The target is a DUF7673 domain-containing protein from Escherichia: MEELGVLHPIGLLTLAKEDNSQQKLRVTPEEYGAAVNTLAKIALTETSGGRAAAQVLLSAWNGYVWQLDIPDLCYLDYGLLEQALIVIRGRVMLMKEPQEVIPEGNAVMKRIAVQWRHLNVERRGEKLDD

The starting binder is an antibody Fv: VH: QVQLVQSGAEVKKPGASVKVSCKASGYDIEFGLIHWVRQAPGQGLEWMGEIDAFLDKANYNEKFNTRVTMTRDTSTSTVYMELSSLRSEDTAVYYCVLLKGSPYSGWNSYWGQGTTVTVSS VL: DIQLTQSPSFLSASVGDRVTITCSASTSVDYVEWYQQKPGKAPKLLIYTTSRLQSGVPSRFSGSGSGTEFTLTISSLQPEDFATYYCHQYKRGSSTFGQGTKLEIK

Backbone model:
Amino acid sequence: MEELGVLHPIGLLTLAKEDNSQQKLRVTPEEYGAAVNTLAKIALTETSGGRAAAQVLLSAWNGYVWQLDIPDLCYLDYGLLEQALIVIRGRVMLMKEPQEVIPEGNAVMKRIAVQWRHLNVERRGEKLDD
Amino acid sequence: QVQLVQSGAEVKKPGASVKVSCKASGYDIEFGLIHWVRQAPGQGLEWMGEIDAFLDKANYNEKFNTRVTMTRDTSTSTVYMELSSLRSEDTAVYYCVLLKGSPYSGWNSYWGQGTTVTVSS
Amino acid sequence: DIQLTQSPSFLSASVGDRVTITCSASTSVDYVEWYQQKPGKAPKLLIYTTSRLQSGVPSRFSGSGSGTEFTLTISSLQPEDFATYYCHQYKRGSSTFGQGTKLEIK
Repeated sequence: MEELGVLHPIGLLTLAKEDNSQQKLRVTPEEYGAAVNTLAKIALTETSGGRAAAQVLLSAWNGYVWQLDIPDLCYLDYGLLEQALIVIRGRVMLMKEPQEVIPEGNAVMKRIAVQWRHLNVERRGEKLDD
Repeated sequence: QVQLVQSGAEVKKPGASVKVSCKASGYDIEFGLIHWVRQAPGQGLEWMGEIDAFLDKANYNEKFNTRVTMTRDTSTSTVYMELSSLRSEDTAVYYCVLLKGSPYSGWNSYWGQGTTVTVSS
Repeated sequence: DIQLTQSPSFLSASVGDRVTITCSASTSVDYVEWYQQKPGKAPKLLIYTTSRLQSGVPSRFSGSGSGTEFTLTISSLQPEDFATYYCHQYKRGSSTFGQGTKLEIK
């Protein structure tokens, strides 16, 4: 049983009584996983959209060292932008990291992190241990 | 389920070094931040530092910065804390701690069982 | 460096009592965590982000506060609540625990 509170999804009638915002933000685990998987495929391309998708996924994993440059979302077509917004809502509402919700997610996320390693905030200053 | 299992108790003489291991199961350590916290007998909790296993980079409490080293072995899902130049005041229980999530969307801490290190002549 | 000072350091109370523990920070912090520790065991997270209950923690526990002043409240003390309580703040590269509050049965 999920925890009751601001983020707890509850029955349809109960949601209508407690908070319309919670209903608008609801993401099912299936929707979250599908959106993560869609963005992961794009993130593994070496494109501007791939960079944007990678930032969504990496920051959803670890915001301490990966950040989303919101204007970069302008490189996503509307379909991919919709998926990015689903990932953001899913991360907040389900409290699951992206690698937890797709097949082979650990391996997929590590590949994305390696490909886009220069986006890590500890490396953006170009003071690398070499 | 996430579980952290630490190496067994150690008895050391002043001036020696100790290396405590922390093996994670149910979680890939490259996705987490592992902290080390110690507690001397009858005392409170003291943070020693943290390691990001993906980056293989550590940040240390300045109190320990020259004496502590944190490392990891991703193939065995294990992190290590080594404390050198041991003193009697280093006698404590040493915990590894996995912090997972974010402060706003869900924050979990998973603690190892603790490793007692006794430093005596 | 941020210091966290808990008050009281020691508290004696009876089952059923309402208990409040405070945590004062030397400078403003965004949020605190609260941990419970029983003798011989690792600390257990109770409250994160100042006021959010960790999964599996009874609803008699609550947290509040902002800036430099934070509180942990137990609304109706139970026998299993006798323990030492720590507040904690964390940001990357910096972590501080309060000195602890030992809660004993009267």

The site spans target helices and loops. Initially, heavy D28 and heavy E30 form salt bridges with target K110, heavy F31 and heavy F54 rest against target W61, and light Y90 and light R92 meet target Y64.

Numbering runs sequentially along each chain, and residues not marked heavy or light are the target's. All structures and binding effects are computed, not measured.

## Trial 1: heavy 30, 31, 54

What are heavy E30Q, heavy F31W and heavy F54M likely to do to binding? Likely diminish it greatly.

They remove a charge facing K110, enlarge the ring nestled among W61, Q99, N106, M109 and K110, and replace the ring against A113 and V114. The variant cannot be placed reliably, so its contacts are unknown.

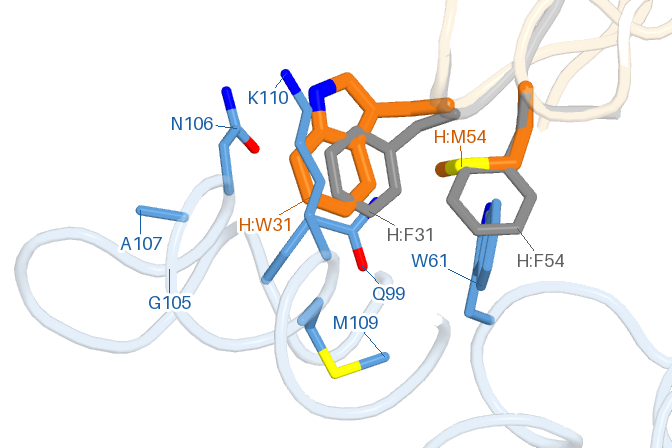
Heavy F31W and heavy F54M, laid onto the earlier pose near W61, M109 and K110, with old side chains gray, new ones orange and target residues blue. Throughout, dashed lines are the polar contacts of just the one model drawn; the description keeps to bonds found in a majority of the models.

## Trial 2: heavy 55, 102

Is binding preserved with heavy L55S and heavy S102G? Preserved and improved, by prediction, making this the running best.

Heavy S55 gives up leucine's packing against N120, and both new residues only graze the target. The benefit may be indirect: heavy F31 gains a backbone hydrogen bond to N62, heavy L33 meets Y64, and heavy F54 reaches W66.

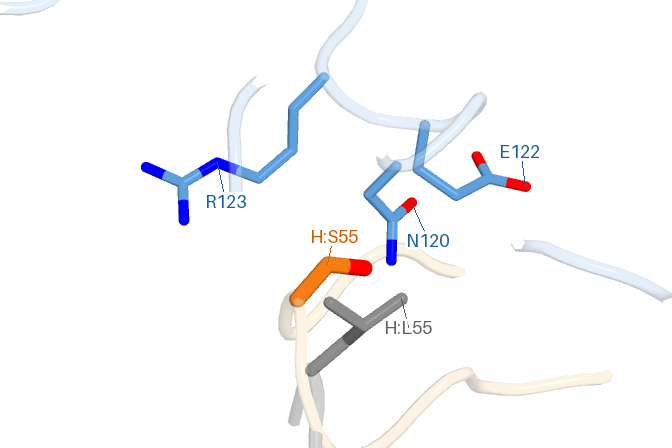
Heavy L55S with N120, E122 and R123.

## Trial 3: heavy 33, 100, 102

Do heavy L33R, heavy K100Y and heavy G102S bring a gain in affinity? No, predicted affinity falls sharply.

Heavy L33 lies against Y64, while the other two original residues only brush the target. A charge may suit that aromatic surface poorly, but no dependable pose emerges to show it.

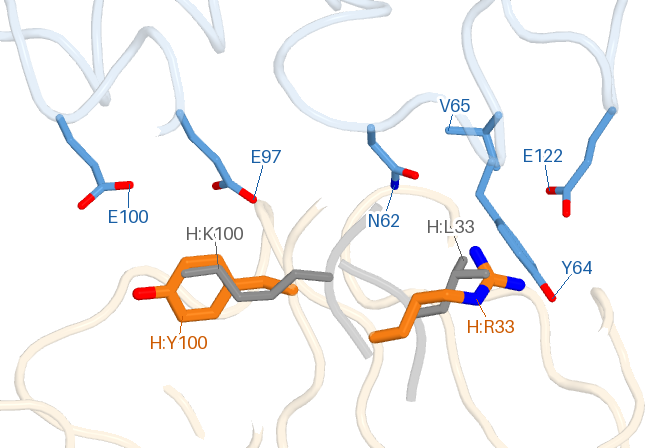
Heavy L33R and heavy K100Y with Y64, V65 and E97.

## Trial 4: heavy 28, light 92

What are heavy D28T and light R92H likely to do to binding? Likely diminish it.

Heavy D28 forms a salt bridge with K110, and light R92 with E122. Losing those charges is a plausible cause, though the variant's placement is uncertain.

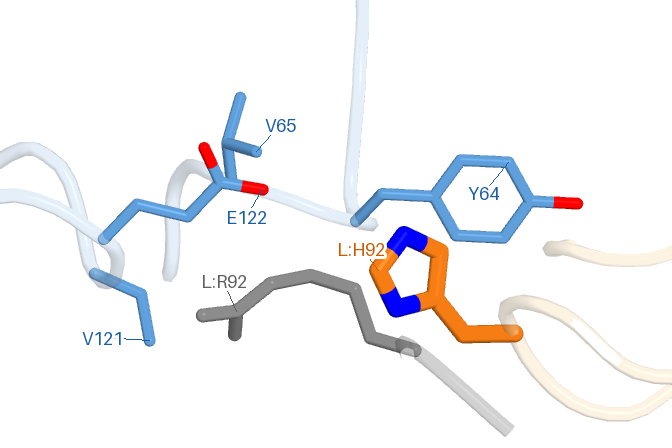
Light R92H with Y64, V65 and E122.

## Trial 5: heavy 33, 52, 57

Is binding preserved with heavy L33F, heavy D52N and heavy K57Y? Yes, it is predicted to improve, and all three carry forward.

Heavy F33 extends its position's packing from Y64 to V65. Neutral heavy N52 hydrogen-bonds to E122, which aspartate scarcely reaches and may repel. Where lysine simply rests on E122, heavy Y57 also lies along R123 and E126, hydrogen-bonding to E126 and the E122 backbone.

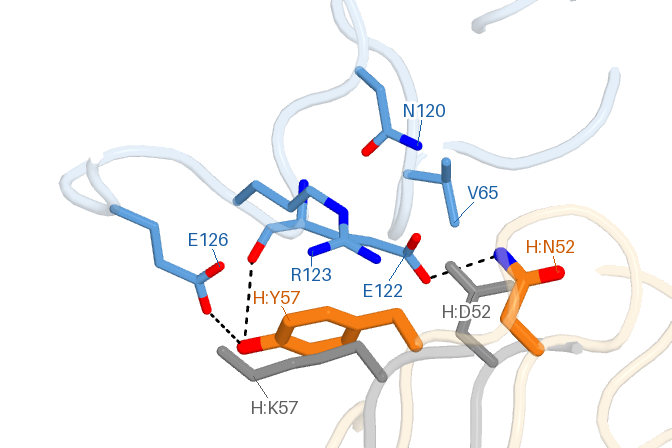
Heavy K57Y and heavy D52N with E122, R123 and E126.

## Trial 6: heavy 99, 107

Do heavy L99I and heavy W107D raise affinity? Yes, computed affinity improves, and both join the running best.

Neither CDR-H3 position holds a steady target contact before or after, so the contacts do not explain the gain.

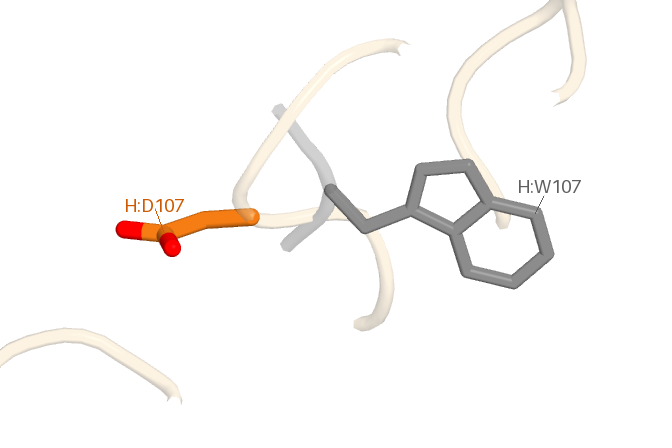
Heavy W107D, with no target residue close enough to draw.

## Trial 7: heavy 54, 102

What are heavy F54E and heavy G102L likely to do to binding? Likely weaken it severely.

Heavy E54 trades nonpolar packing on A113 and V114 for a salt bridge with R123. Heavy L102 presses against N62 and Y64 but lacks glycine's backbone hydrogen bond to E97. The new contacts apparently fail to repay the losses.

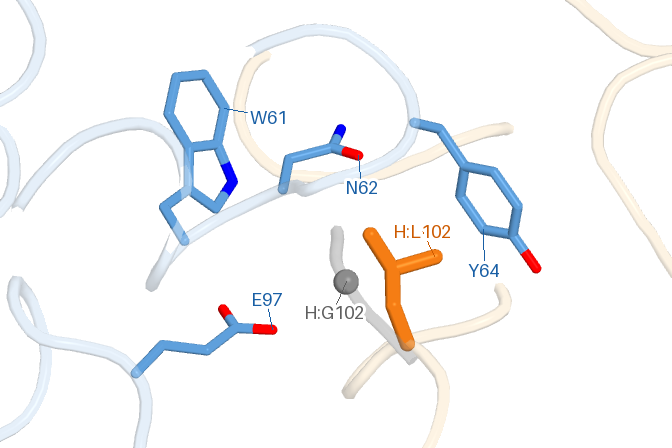
Heavy G102L with N62, Y64 and E97.

## Trial 8: heavy 55, 104, light 90

Is binding preserved with heavy S55L, heavy Y104W and light Y90E? No, modelled binding is much reduced.

Heavy L55 loses serine's hydrogen bond to E122, and heavy W104 loses the backbone bond to R91. Light E90 exchanges packing on Y64 for a salt bridge with R124. The pose shifts, and heavy N52 also lets go of E122.

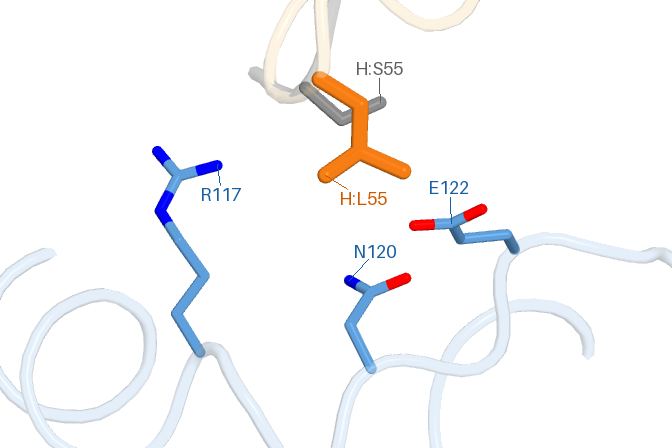
Heavy S55L with R117, N120 and E122.

## Trial 9: heavy 57, 102, light 90

Do heavy Y57K, heavy G102V and light Y90I increase affinity? No, expected affinity drops steeply.

Heavy K57 keeps only its packing on E122, heavy V102 loses the backbone bond to E97, and light I90 hardly reaches Y64. Removing broad aromatic faces may account for part of the loss.

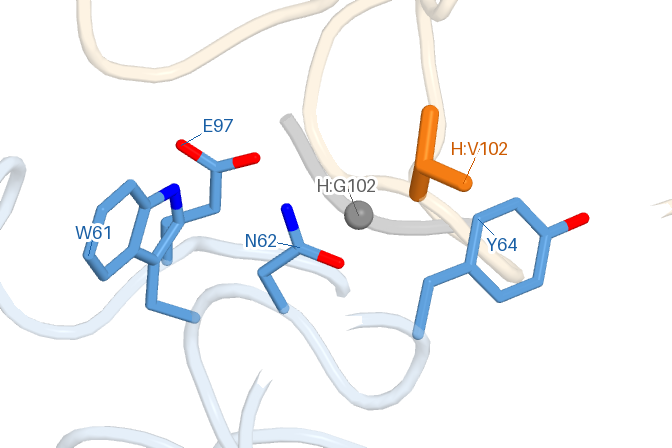
Heavy G102V with W61, N62, Y64 and E97.

## Trial 10: heavy 33, 52, 57

What are heavy F33A, heavy N52D and heavy Y57K likely to do to binding? Likely diminish it greatly.

Small heavy A33 loses the ring's contacts with N62, Y64 and V65. Heavy D52 puts a negative charge beside E122 in place of a hydrogen bond, and heavy K57 only skims E122. Lost packing and repulsion probably combine.

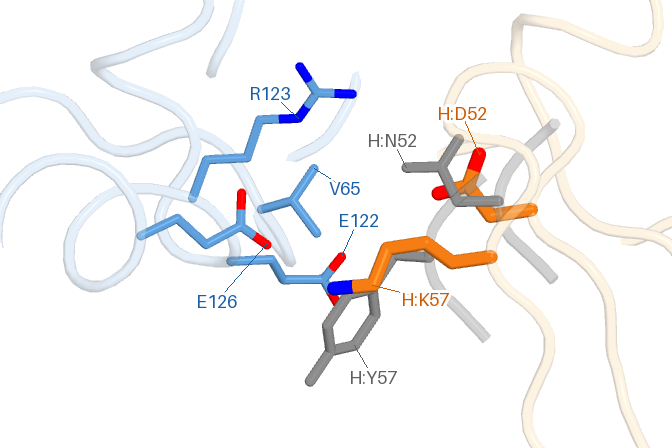
Heavy Y57K and heavy N52D with E122, R123 and E126.

## Trial 11: heavy 101, light 31, 52

Is binding preserved with heavy G101S, light Y31K and light R52Y? Preserved and improved in the prediction, so all three are kept.

Heavy S101 replaces a backbone bond to N62 with a hydrogen bond to the W61 backbone, and fits against N62 and Y64. Light K31 loses tyrosine's bond to Y64, while light Y52 retains contact with M95. Heavy Y104 newly engages K96 and E100, which may also help.

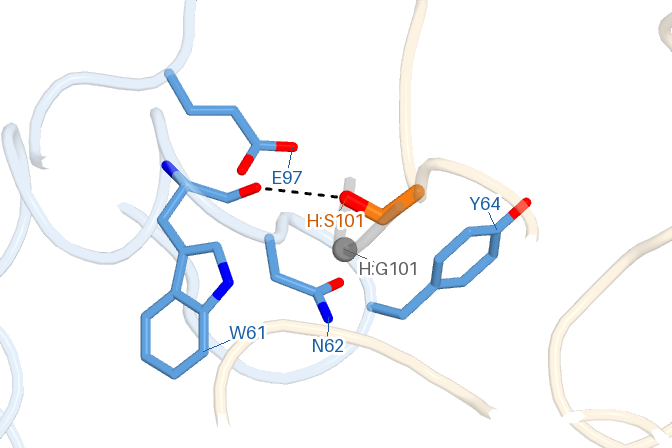
Heavy G101S with W61, N62 and Y64, the old binder laid onto the new pose.

## Trial 12: heavy 57, 101, 102

Do heavy Y57K, heavy S101G and heavy G102S bring a gain in affinity? No, they reduce predicted affinity.

Heavy K57 holds E122 but loses R123 and E126, and heavy G101 has no hydroxyl to offer the W61 backbone. Heavy S102 gains a hydrogen bond to R91, apparently too little to compensate.

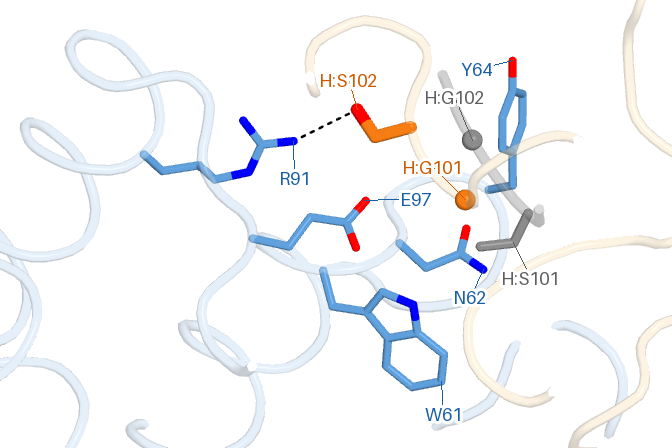
Heavy S101G and heavy G102S with W61, Y64 and R91.

## Trial 13: heavy 52, 57, light 90

What are heavy N52I, heavy Y57R and light Y90F likely to do to binding? Likely cut it sharply.

The pose moves. Heavy I52 leaves E122 for Y64, and light F90 loses hold of Y64. Heavy R57 forms a salt bridge with E122 but gives up R123 and E126, suggesting that an opposite charge alone is not enough here.

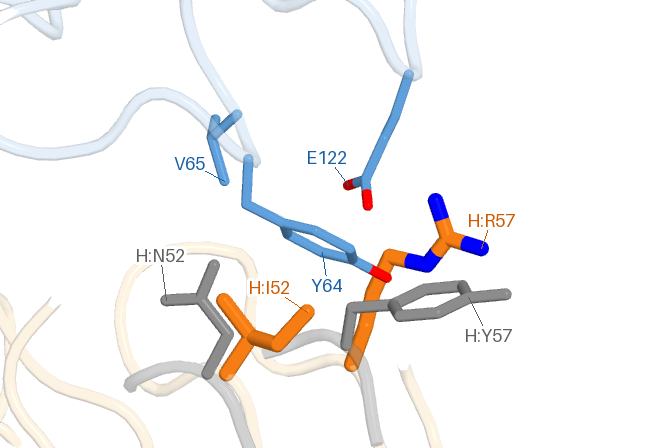
Heavy Y57R and heavy N52I with Y64, V65 and E122, the old binder laid onto the new pose.

## Trial 14: heavy 28, light 52

Is binding preserved with heavy D28N and light Y52S? No, it is predicted to be far weaker.

Neutral heavy N28 cannot keep the salt bridge with K110, and the shorter light S52 no longer reaches M95. The binder shifts, and heavy S101 loses its bond to W61. Either change could be responsible.

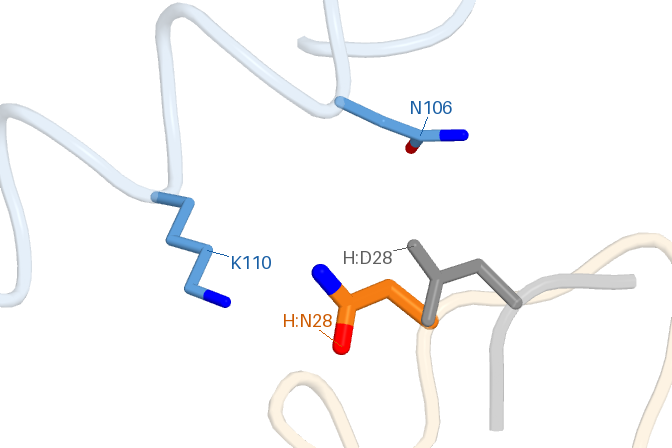
Heavy D28N with N106 and K110.

## Trial 15: heavy 52, 103, 105

Do heavy N52H, heavy P103K and heavy S105V raise affinity? No, computed affinity is much lower.

Heavy H52 rests on V65 instead of bonding to E122. Heavy K103 keeps the backbone bond to R91 and adds contact with Y64. Heavy V105 leans on E97, without serine's bonds to M95 and K96. The lost polar contacts are a likely cost.

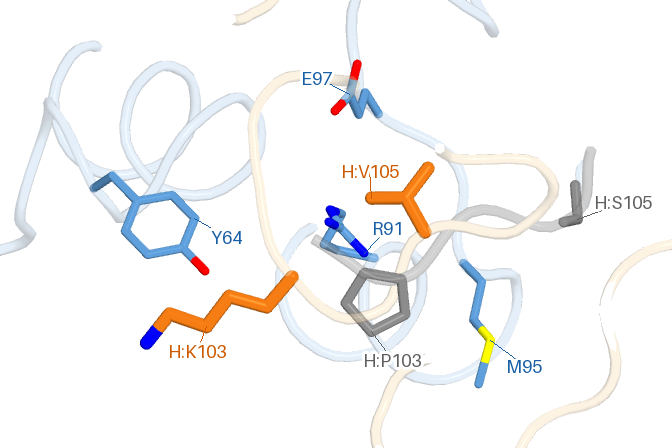
Heavy S105V and heavy P103K with Y64, R91, M95 and E97, the old binder laid onto the new pose.

## The resulting design

The overall best comes from trial 11, includes the changes from trials 2, 5 and 6, and is predicted to bind far better than the start: VH: QVQLVQSGAEVKKPGASVKVSCKASGYDIEFGFIHWVRQAPGQGLEWMGEINAFSDYANYNEKFNTRVTMTRDTSTSTVYMELSSLRSEDTAVYYCVLIKSGPYSGDNSYWGQGTTVTVSS VL: DIQLTQSPSFLSASVGDRVTITCSASTSVDKVEWYQQKPGKAPKLLIYTTSYLQSGVPSRFSGSGSGTEFTLTISSLQPEDFATYYCHQYKRGSSTFGQGTKLEIK

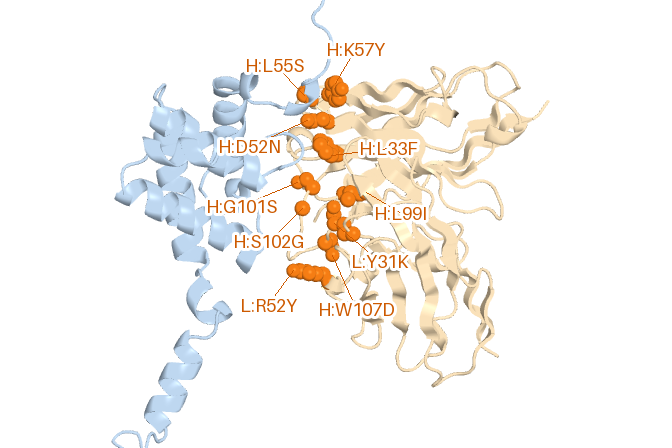
The final complex, target pale blue and binder pale orange, with side chains that differ from the start as orange spheres.

## What the predictions favor

Because the changes come in groups, preferences at single positions are inferences.

The predictions favor acidic side chains at heavy 28 and heavy 30, facing K110. They favor aromatic rings at heavy 31 against W61 and M109, heavy 54 against A113 and V114, and heavy 33 and light 90 against Y64, with a large side chain at light 52 to reach M95.

Around E122, they favor neutral hydrogen-bond donors: heavy N52, heavy S55 and the broad ring of heavy Y57. In CDR-H3, they favor heavy S101 bonding to W61, glycine at heavy 102, heavy Y104 reaching E100, and heavy S105 bonding to M95 and K96.

They argue against neutralizing the partners of K110, placing an acid or a nonpolar group at heavy 52, enlarging heavy 102, or trading aromatic packing for a new salt bridge.